Q: The target is an inclusion body protein from Bacteroidota.

Target sequence: MSQINVLIAVDALGAVVSGNLQGNVYLIDTNKFMGSNAEGNSELVTSCHDEDTIVWTVAPIDPGINVVISSFTGDIVTQNICIPKKQDGEGLTWKGTVVAPSPLPTSNTQYSVVLSIDGTQMAFDPFLSIVPTSQSLAAK

Starting minibinder: QNIEEAIEKIRAEHREAVSGIRSALEMKKSRLRARRAAAGDDEEDEEEIEQFIKKFEEAFNDFIEEMREQKEEEIRLLRKAAQ

This is the structural model for those sequences.
Amino acid sequence: MSQINVLIAVDALGAVVSGNLQGNVYLIDTNKFMGSNAEGNSELVTSCHDEDTIVWTVAPIDPGINVVISSFTGDIVTQNICIPKKQDGEGLTWKGTVVAPSPLPTSNTQYSVVLSIDGTQMAFDPFLSIVPTSQSLAAK
Amino acid sequence: QNIEEAIEKIRAEHREAVSGIRSALEMKKSRLRARRAAAGDDEEDEEEIEQFIKKFEEAFNDFIEEMREQKEEEIRLLRKAAQ
Repeated sequence: MSQINVLIAVDALGAVVSGNLQGNVYLIDTNKFMGSNAEGNSELVTSCHDEDTIVWTVAPIDPGINVVISSFTGDIVTQNICIPKKQDGEGLTWKGTVVAPSPLPTSNTQYSVVLSIDGTQMAFDPFLSIVPTSQSLAAK
Repeated sequence: QNIEEAIEKIRAEHREAVSGIRSALEMKKSRLRARRAAAGDDEEDEEEIEQFIKKFEEAFNDFIEEMREQKEEEIRLLRKAAQ
């Protein structure tokens, strides 16, 4: 098992002014990188294994605008695959453990991250790709 | 022998990830400069935009360093297990 760190960098002013979070968010993880793009087809796919821990962190880029994670929704929650829990009082850091279903999904598992940007809730929809652990360097 | 192949794969994936992160950072910096210039442009606003971009770079660079440290620890443990 390993820890996967996901950085959420937000152009908060751009998101609020445009009303479009998906064009103004950048997600990066420690296993794979996939940036957002302005056309709304930006979809970080985080590769993970059963029992991996994922930590999501919001980077405080805009000092005058408060950005925190309000909640997680989507298939990872409703299917009990990964249920993130807030690690701090404000919601800057959330952590969840992957519980891979049996059999493993044949496609990516979608989820939604709901951000609060100065009290306005906006969401974007990344993915997990759950891969077999028996063929990974993480297995002992 | 399989250990050296695994280490080479880890390092290659790391190099690709860092390269992708740096490319995305440069694209975001370019978009931020273009958007702010279109909205209103003077010398004082340019300094504020560059300070925001610098903070964005710092966050990305900190994250890249964290990635590097995690990958080097993975390699260290893999080599130790192979001894």

A: All structures and binding outcomes here are computed, not measured.

Q: What does A17R/A24I in the binder do to binding?

A: Predicted binding is essentially unaltered. Neither this variant nor the start settles into a reliable pose, so contacts cannot show what the larger side chains on helix 1 do. The start remains the best design so far.

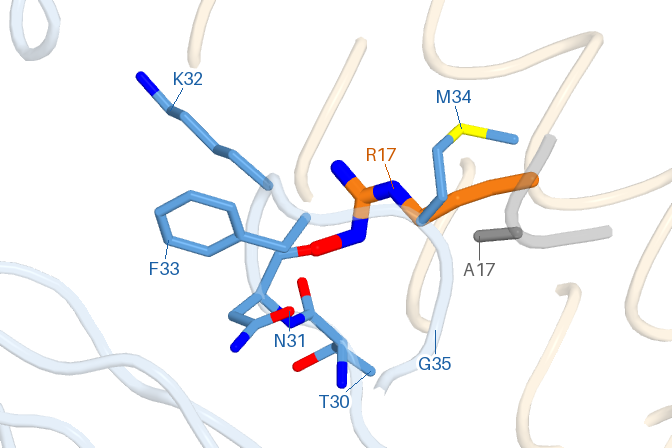
A17R near target T30 to G35, with the old side chain gray, the new one orange and target residues blue. Only one of the repeated predictions is pictured each time, with dashes for its possible hydrogen bonds; the description keeps to bonds found in a majority of the models.

Q: True or false: with I21W/K71R, the binder binds less well than the start.

A: True, it is predicted to bind less well. Helix 1 gains a bulky ring and helix 2 trades one positive residue for another, but the placement is too uncertain to explain the loss. Both replacements are dropped.

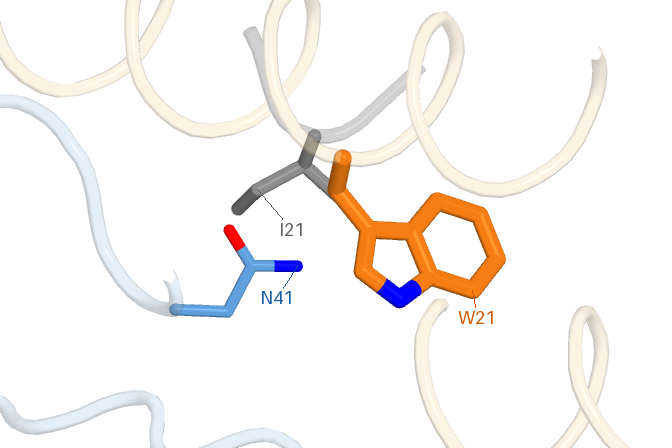
I21W near target N41, with the old binder laid onto the new pose.

Q: Where does A17D/K55N land relative to the start?

A: Above it in the predictions, and a defined pose emerges. On helix 2, binder N55 rests against target I61 and hydrogen-bonds to its backbone, while binder D17 makes no lasting contact. The short amide may help anchor the helix, though neither replacement is tested alone. Both carry forward.

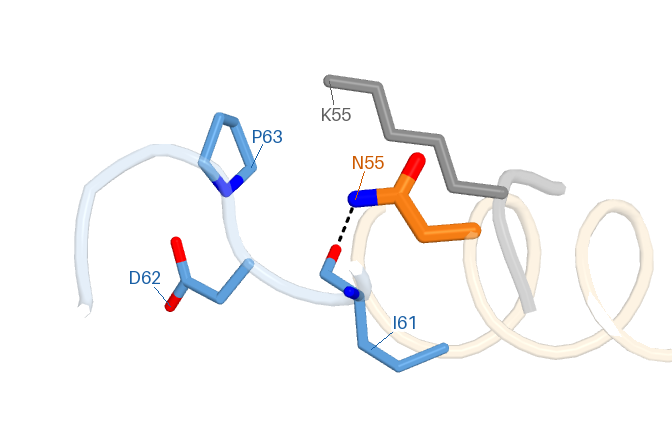
K55N beside target I61, D62 and P63.

Q: Where does G20R/R35M stand against the best design so far?

A: Behind it in predicted binding, so it is set aside. Binder G20 only grazes target F33, but binder R35 forms a hydrogen bond with target N24 and a salt bridge with target E39. Methionine cannot reproduce those links, and arginine adds bulk at position 20. Either could explain why the pose becomes uncertain.

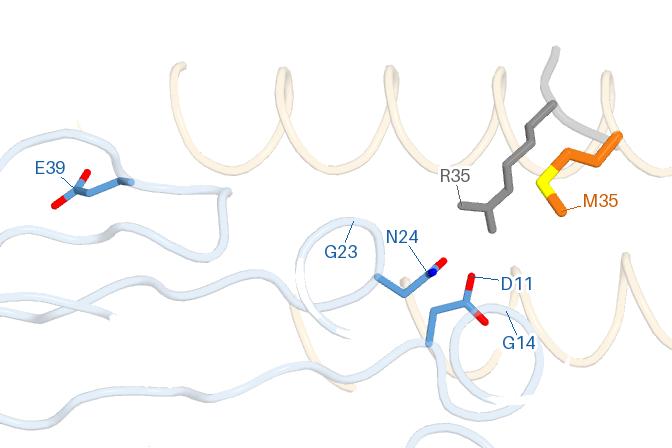
R35M near target D11, G23, N24 and E39.

Q: Summarise the binding consequence of F52D/A59S/F60Q.

A: Greatly reduced predicted binding, with no dependable pose. Beforehand, binder F52 lies against target D11 and I61, binder A59 brushes target L7, A59 and I61, and binder F60 meets target I28. Making all three polar probably suits this largely nonpolar surface poorly, and the new aspartate may repel target D11. None is kept.

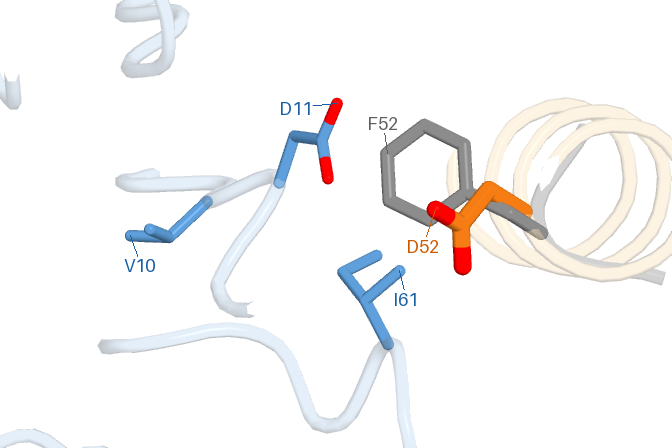
F52D near target V10, D11 and I61, with the variant laid onto the earlier design's pose.

Q: True or false: R36K/F52L/F56L binds less well than the best design so far.

A: True, according to the predictions, and it is discarded. It alters binder R36, which forms a salt bridge with target D11, and removes two rings: binder F52 on target D11 and I61, and binder F56 on target A9 and Y26. Charge and nonpolar character are preserved, yet the pose becomes unreliable. No single replacement can be blamed.

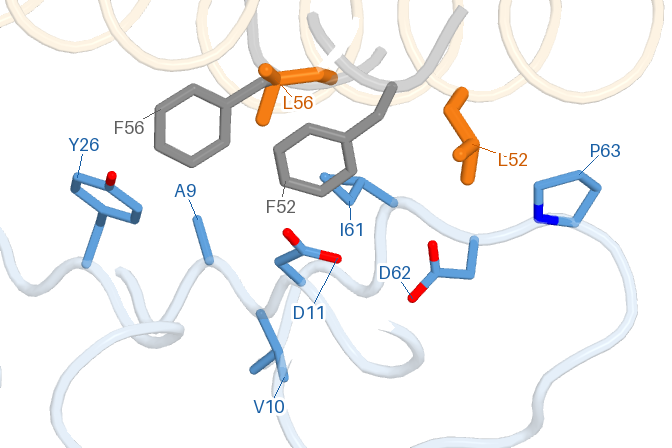
F52L/F56L near target A9, D11, Y26 and I61.

Q: Where does K9R/Q51E land?

A: On par in predicted binding. The pose shifts, but neither position holds a contact with the target before or after, which may explain the indifference. The best design so far is unchanged.

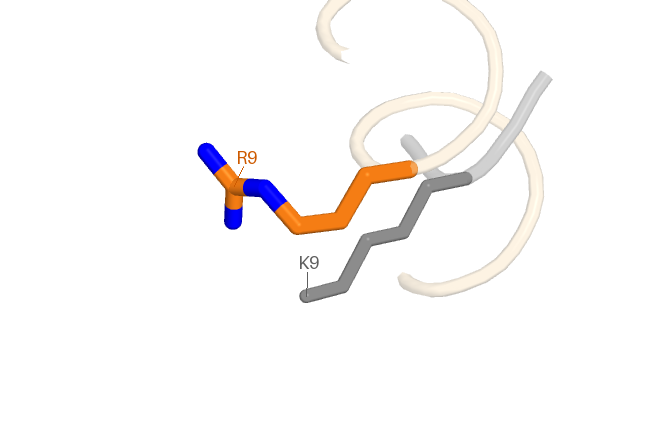
K9R, with no target residue close enough to be drawn.

Q: How does K28F/R31E stand against the best design so far?

A: Far ahead in the predictions. Binder K28 lies against target Y26; phenylalanine keeps that contact and adds target G35 and N37. Binder R31 hydrogen-bonds to the backbone of target N37 and A38, whereas glutamate only skims target Y26 and N37.

Elsewhere, binder L32, F60 and F63 gain contacts with target Y26, L7 and V6, respectively, while packing against target F33 and D29 is lost. A ring plausibly suits the tyrosine's face better than lysine does, but its effect is not separated from R31E. Both carry forward.

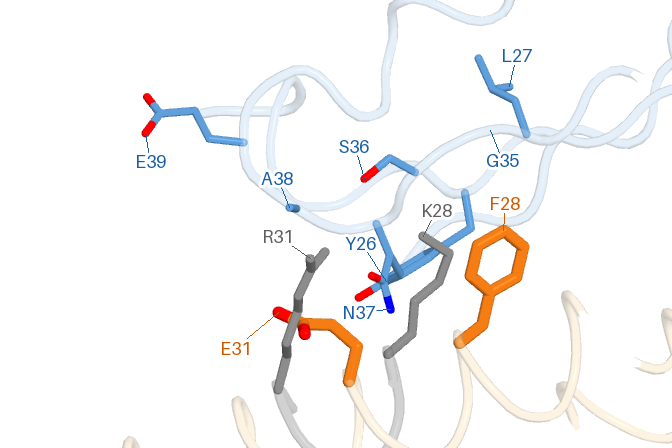
K28F/R31E near target Y26, G35, N37 and A38.

Q: What does A24G/A59V/M67V do to binding?

A: It enhances predicted binding. Valine at binder position 59 turns a glancing touch on target L7 into real packing. Binder position 67 moves from target T30 to N5, and binder G24 still grazes target I28 but no longer M34.

Binder E66 gains packing and a hydrogen bond with target T57, although binder I21 loosens from target I28 and binder R35 loses its hydrogen bonds to target G23 and N24. Helix 2 may now sit better on the target's strands. All three replacements are kept.

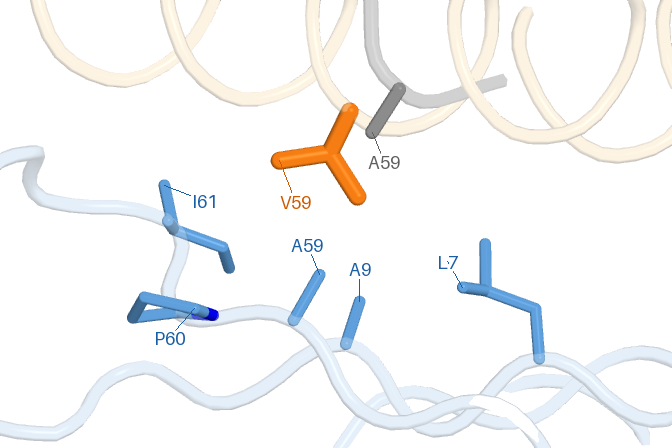
Binder A59V near target L7, A9, A59 and I61.

Q: True or false: D17E/V59P weakens binding.

A: False; it is predicted to bind about as well. Either acid at binder position 17 rests on target T30. Binder position 59 trades target L7 for target A59, and binder E66 loses its packing on target T57. Proline usually strains a helix, and the contacts do not explain its tolerance here. Neither replacement is adopted.

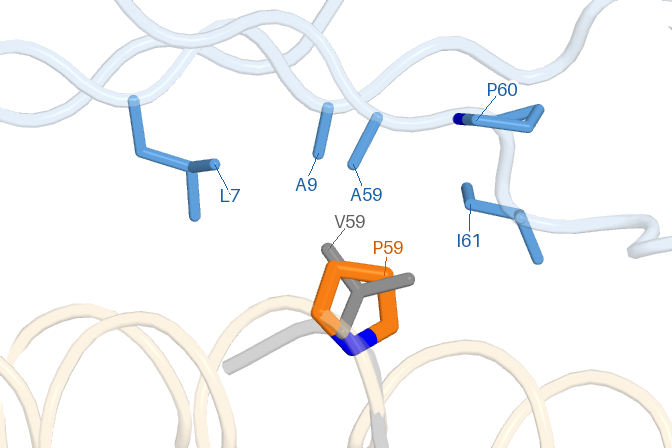
Binder V59P near target L7, A59, P60 and I61.

Q: Where does M27I/F52L land relative to the best design so far?

A: On par in the predictions, so it is not retained. Binder position 27 has no stable contact either way. Leucine at 52 keeps target I61 and exchanges target D11 for D62. New contacts, including a salt bridge from binder R36 to target D11, may offset the missing ring and the lost packing on target T57.

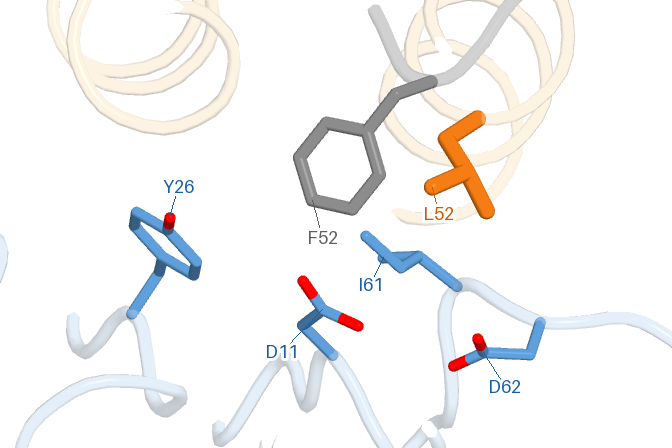
F52L near target D11, Y26, I61 and D62.

Q: Where does M27F/F60L stand?

A: Behind in predicted binding, and it is dropped. Binder position 27 still finds no steady partner. Binder F60 spans target L7 and I28, while leucine reaches only I28. The pose shifts and binder E66 leaves target T57, although binder F56 gains target A9 and I28. The shorter reach at position 60 is a plausible cause.

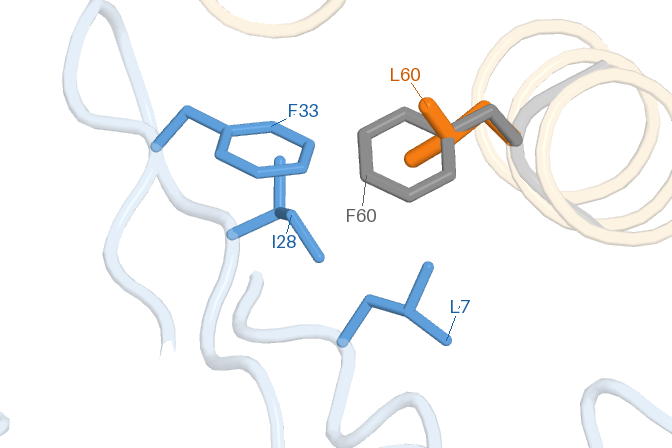
F60L near target L7, I28 and F33.

Q: Summarise the effect of F56L/F63L.

A: Predicted binding falls sharply, and neither replacement is kept. Binder F63 covers target N5, V6, L7, I28 and T30, but leucine retains only L7. Binder L56 keeps target I61 but loses Y26, and binder E66 separates from target T57. The contacts point mainly to position 63, though this pair cannot establish that.

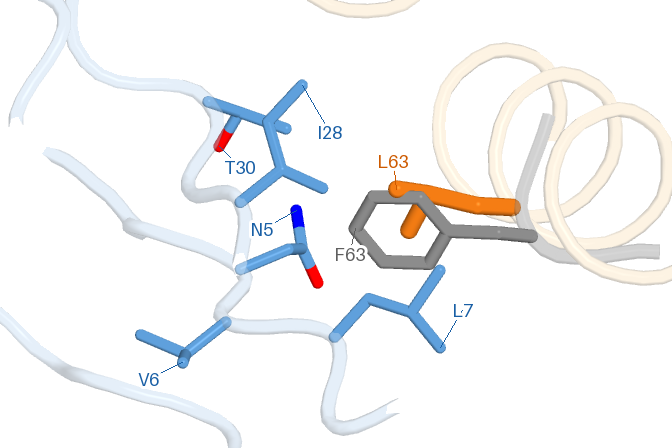
F63L near target N5, V6, L7, I28 and T30.

Q: True or false: I21N/F63V binds less well than the best design so far.

A: True, much less well in the predictions. Valine at binder position 63 reaches only target N5. Binder N21 packs against target T30 and hydrogen-bonds to its backbone, where isoleucine only brushes target I28 and T30. The shifted pose adds backbone hydrogen bonds to target K32 and F33 but costs packing on target D11 and I61. The new polar links apparently cannot replace the ring's broad coverage, and the variant is discarded.

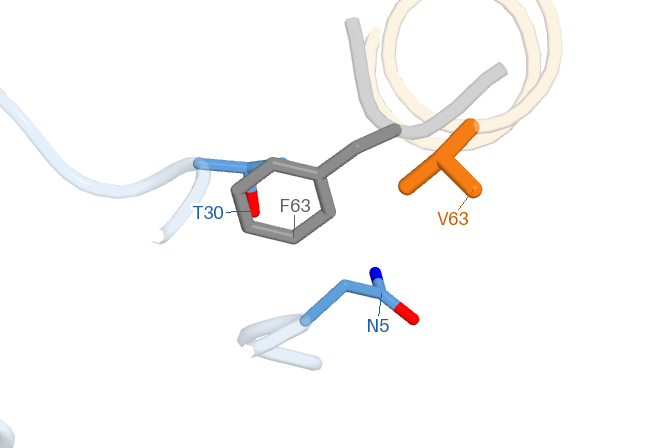
F63V near target N5 and T30, with the old binder laid onto the new pose.

Q: Where does F28M/F52R land?

A: Below the best design so far in predicted binding. Binder M28 keeps target Y26 and swaps G40 for A38. Binder R52 keeps target I61 and forms a salt bridge with target D11, but binder E66 loses target T57. Flexible chains may fit these surfaces less snugly than rings, despite the added charge pair. Neither is kept.

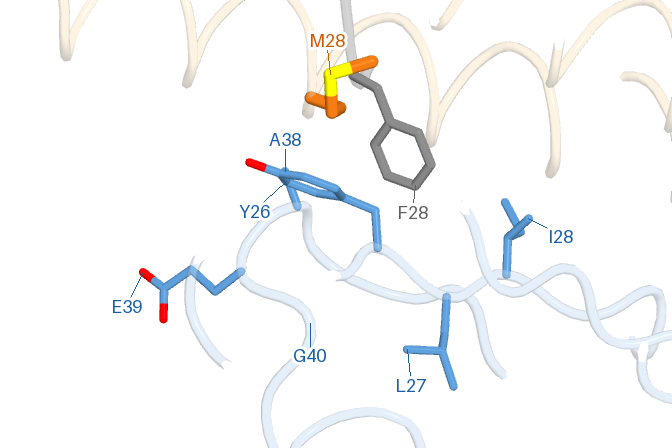
F28M near target Y26, A38 and G40.

Q: How does G20D/F28A stand against the best design so far?

A: Far behind in the predictions, so it is dropped. Binder F28 lies against target Y26 and G40, and binder G20 lightly touches target I28 and K32. Neither new residue holds a contact. Uncovering the target's tyrosine seems the likelier cost, though the aspartate may contribute.

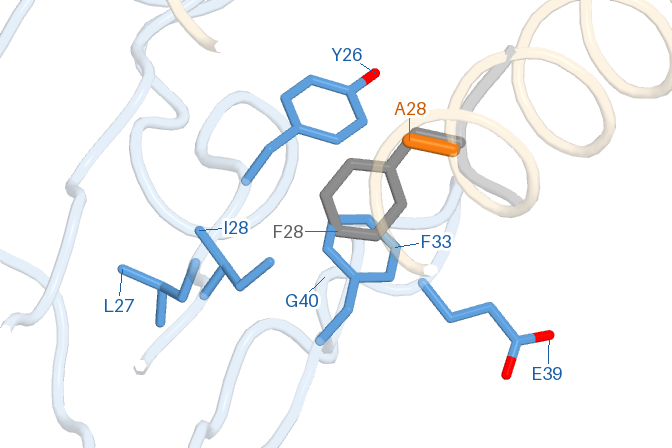
F28A near target Y26, I28 and G40.

Q: What is the binding consequence of G24I/F52M?

A: Reduced predicted binding. Binder I24 presses against target I28, which glycine only grazes, and binder I21 joins it. However, binder M52 scarcely reaches target D11 and I61, where phenylalanine packs, and binder E66 loses packing on target T57. Those losses may outweigh the gains, and neither replacement is retained.

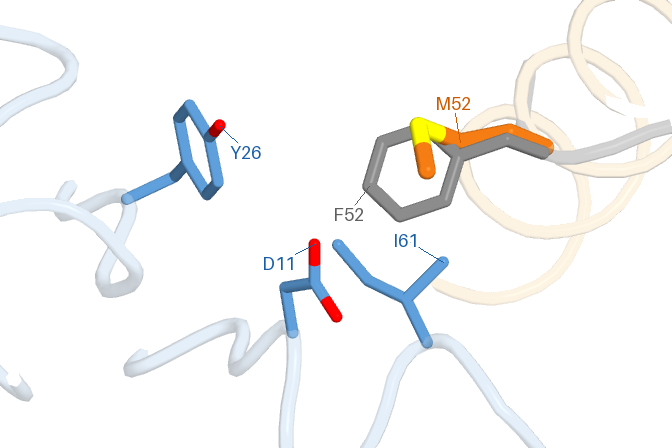
F52M near target D11, Y26 and I61.

Q: True or false: F56L/Q70Y binds less well than the best design so far.

A: False; it is predicted to bind better, and both replacements are kept. Binder L56 preserves the ring's contacts with target Y26 and I61, and binder F52 now also reaches target Y26. Binder Q70 hydrogen-bonds to target Q3 and N5, whereas tyrosine lies against Q3. Broader packing may be worth more than those hydrogen bonds, but the gain belongs to the pair.

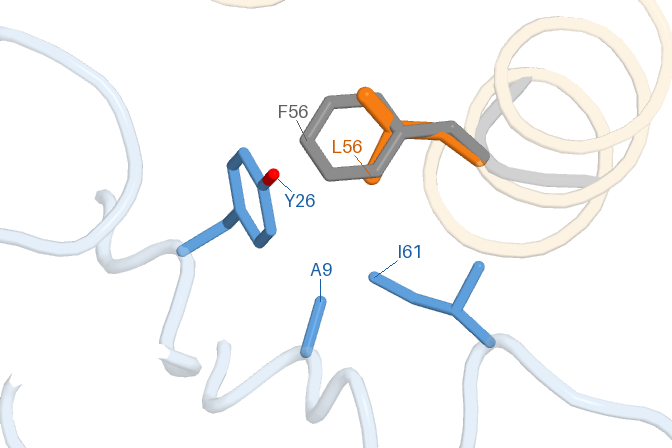
F56L near target A9, Y26 and I61.

Q: Which design is best overall?

A: The one carrying A17D/A24G/K28F/R31E/K55N/F56L/A59V/M67V/Q70Y. It has a confidently modelled interface and is predicted to bind far better than the start.

Its sequence: QNIEEAIEKIRAEHREDVSGIRSGLEMFKSELRARRAAAGDDEEDEEEIEQFIKNLEEVFNDFIEEVREYKEEEIRLLRKAAQ

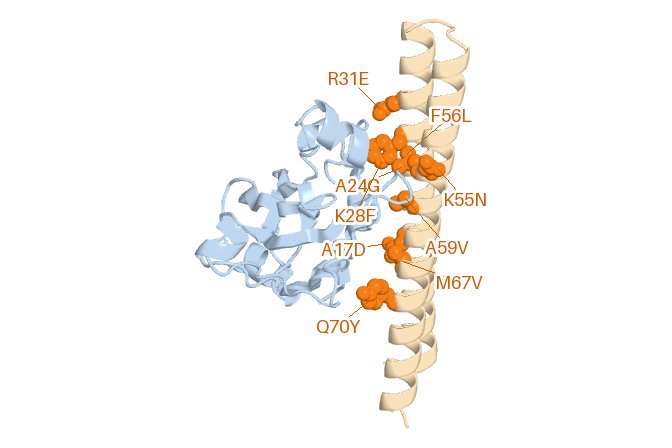
The whole final complex, with the target pale blue, the binder pale orange and side chains that differ from the start as orange spheres.

Q: What does this target want from a binder?

A: The predictions favor broad nonpolar coverage of its strands. Binder F63 spans the patch around target N5, L7 and I28, supported by binder V59 and F60, while binder F28 and L32 cover target Y26. Binder F52 and L56 bridge target Y26 and I61; leucine can serve at either position, depending on the surrounding design. Binder V67 and Y70 extend the packing to target N5 and Q3.

Around that core, they favor matched polar partners: binder N55 for the backbone of target I61, binder E66 for target T57, and binder R35 and E16 for salt bridges with target E39 and K32.

They disfavor variants that remove the rings at binder positions 28, 60 or 63, make the core polar, or remove the charge at 35. Because the replacements come in groups, each of these single-position preferences remains an inference.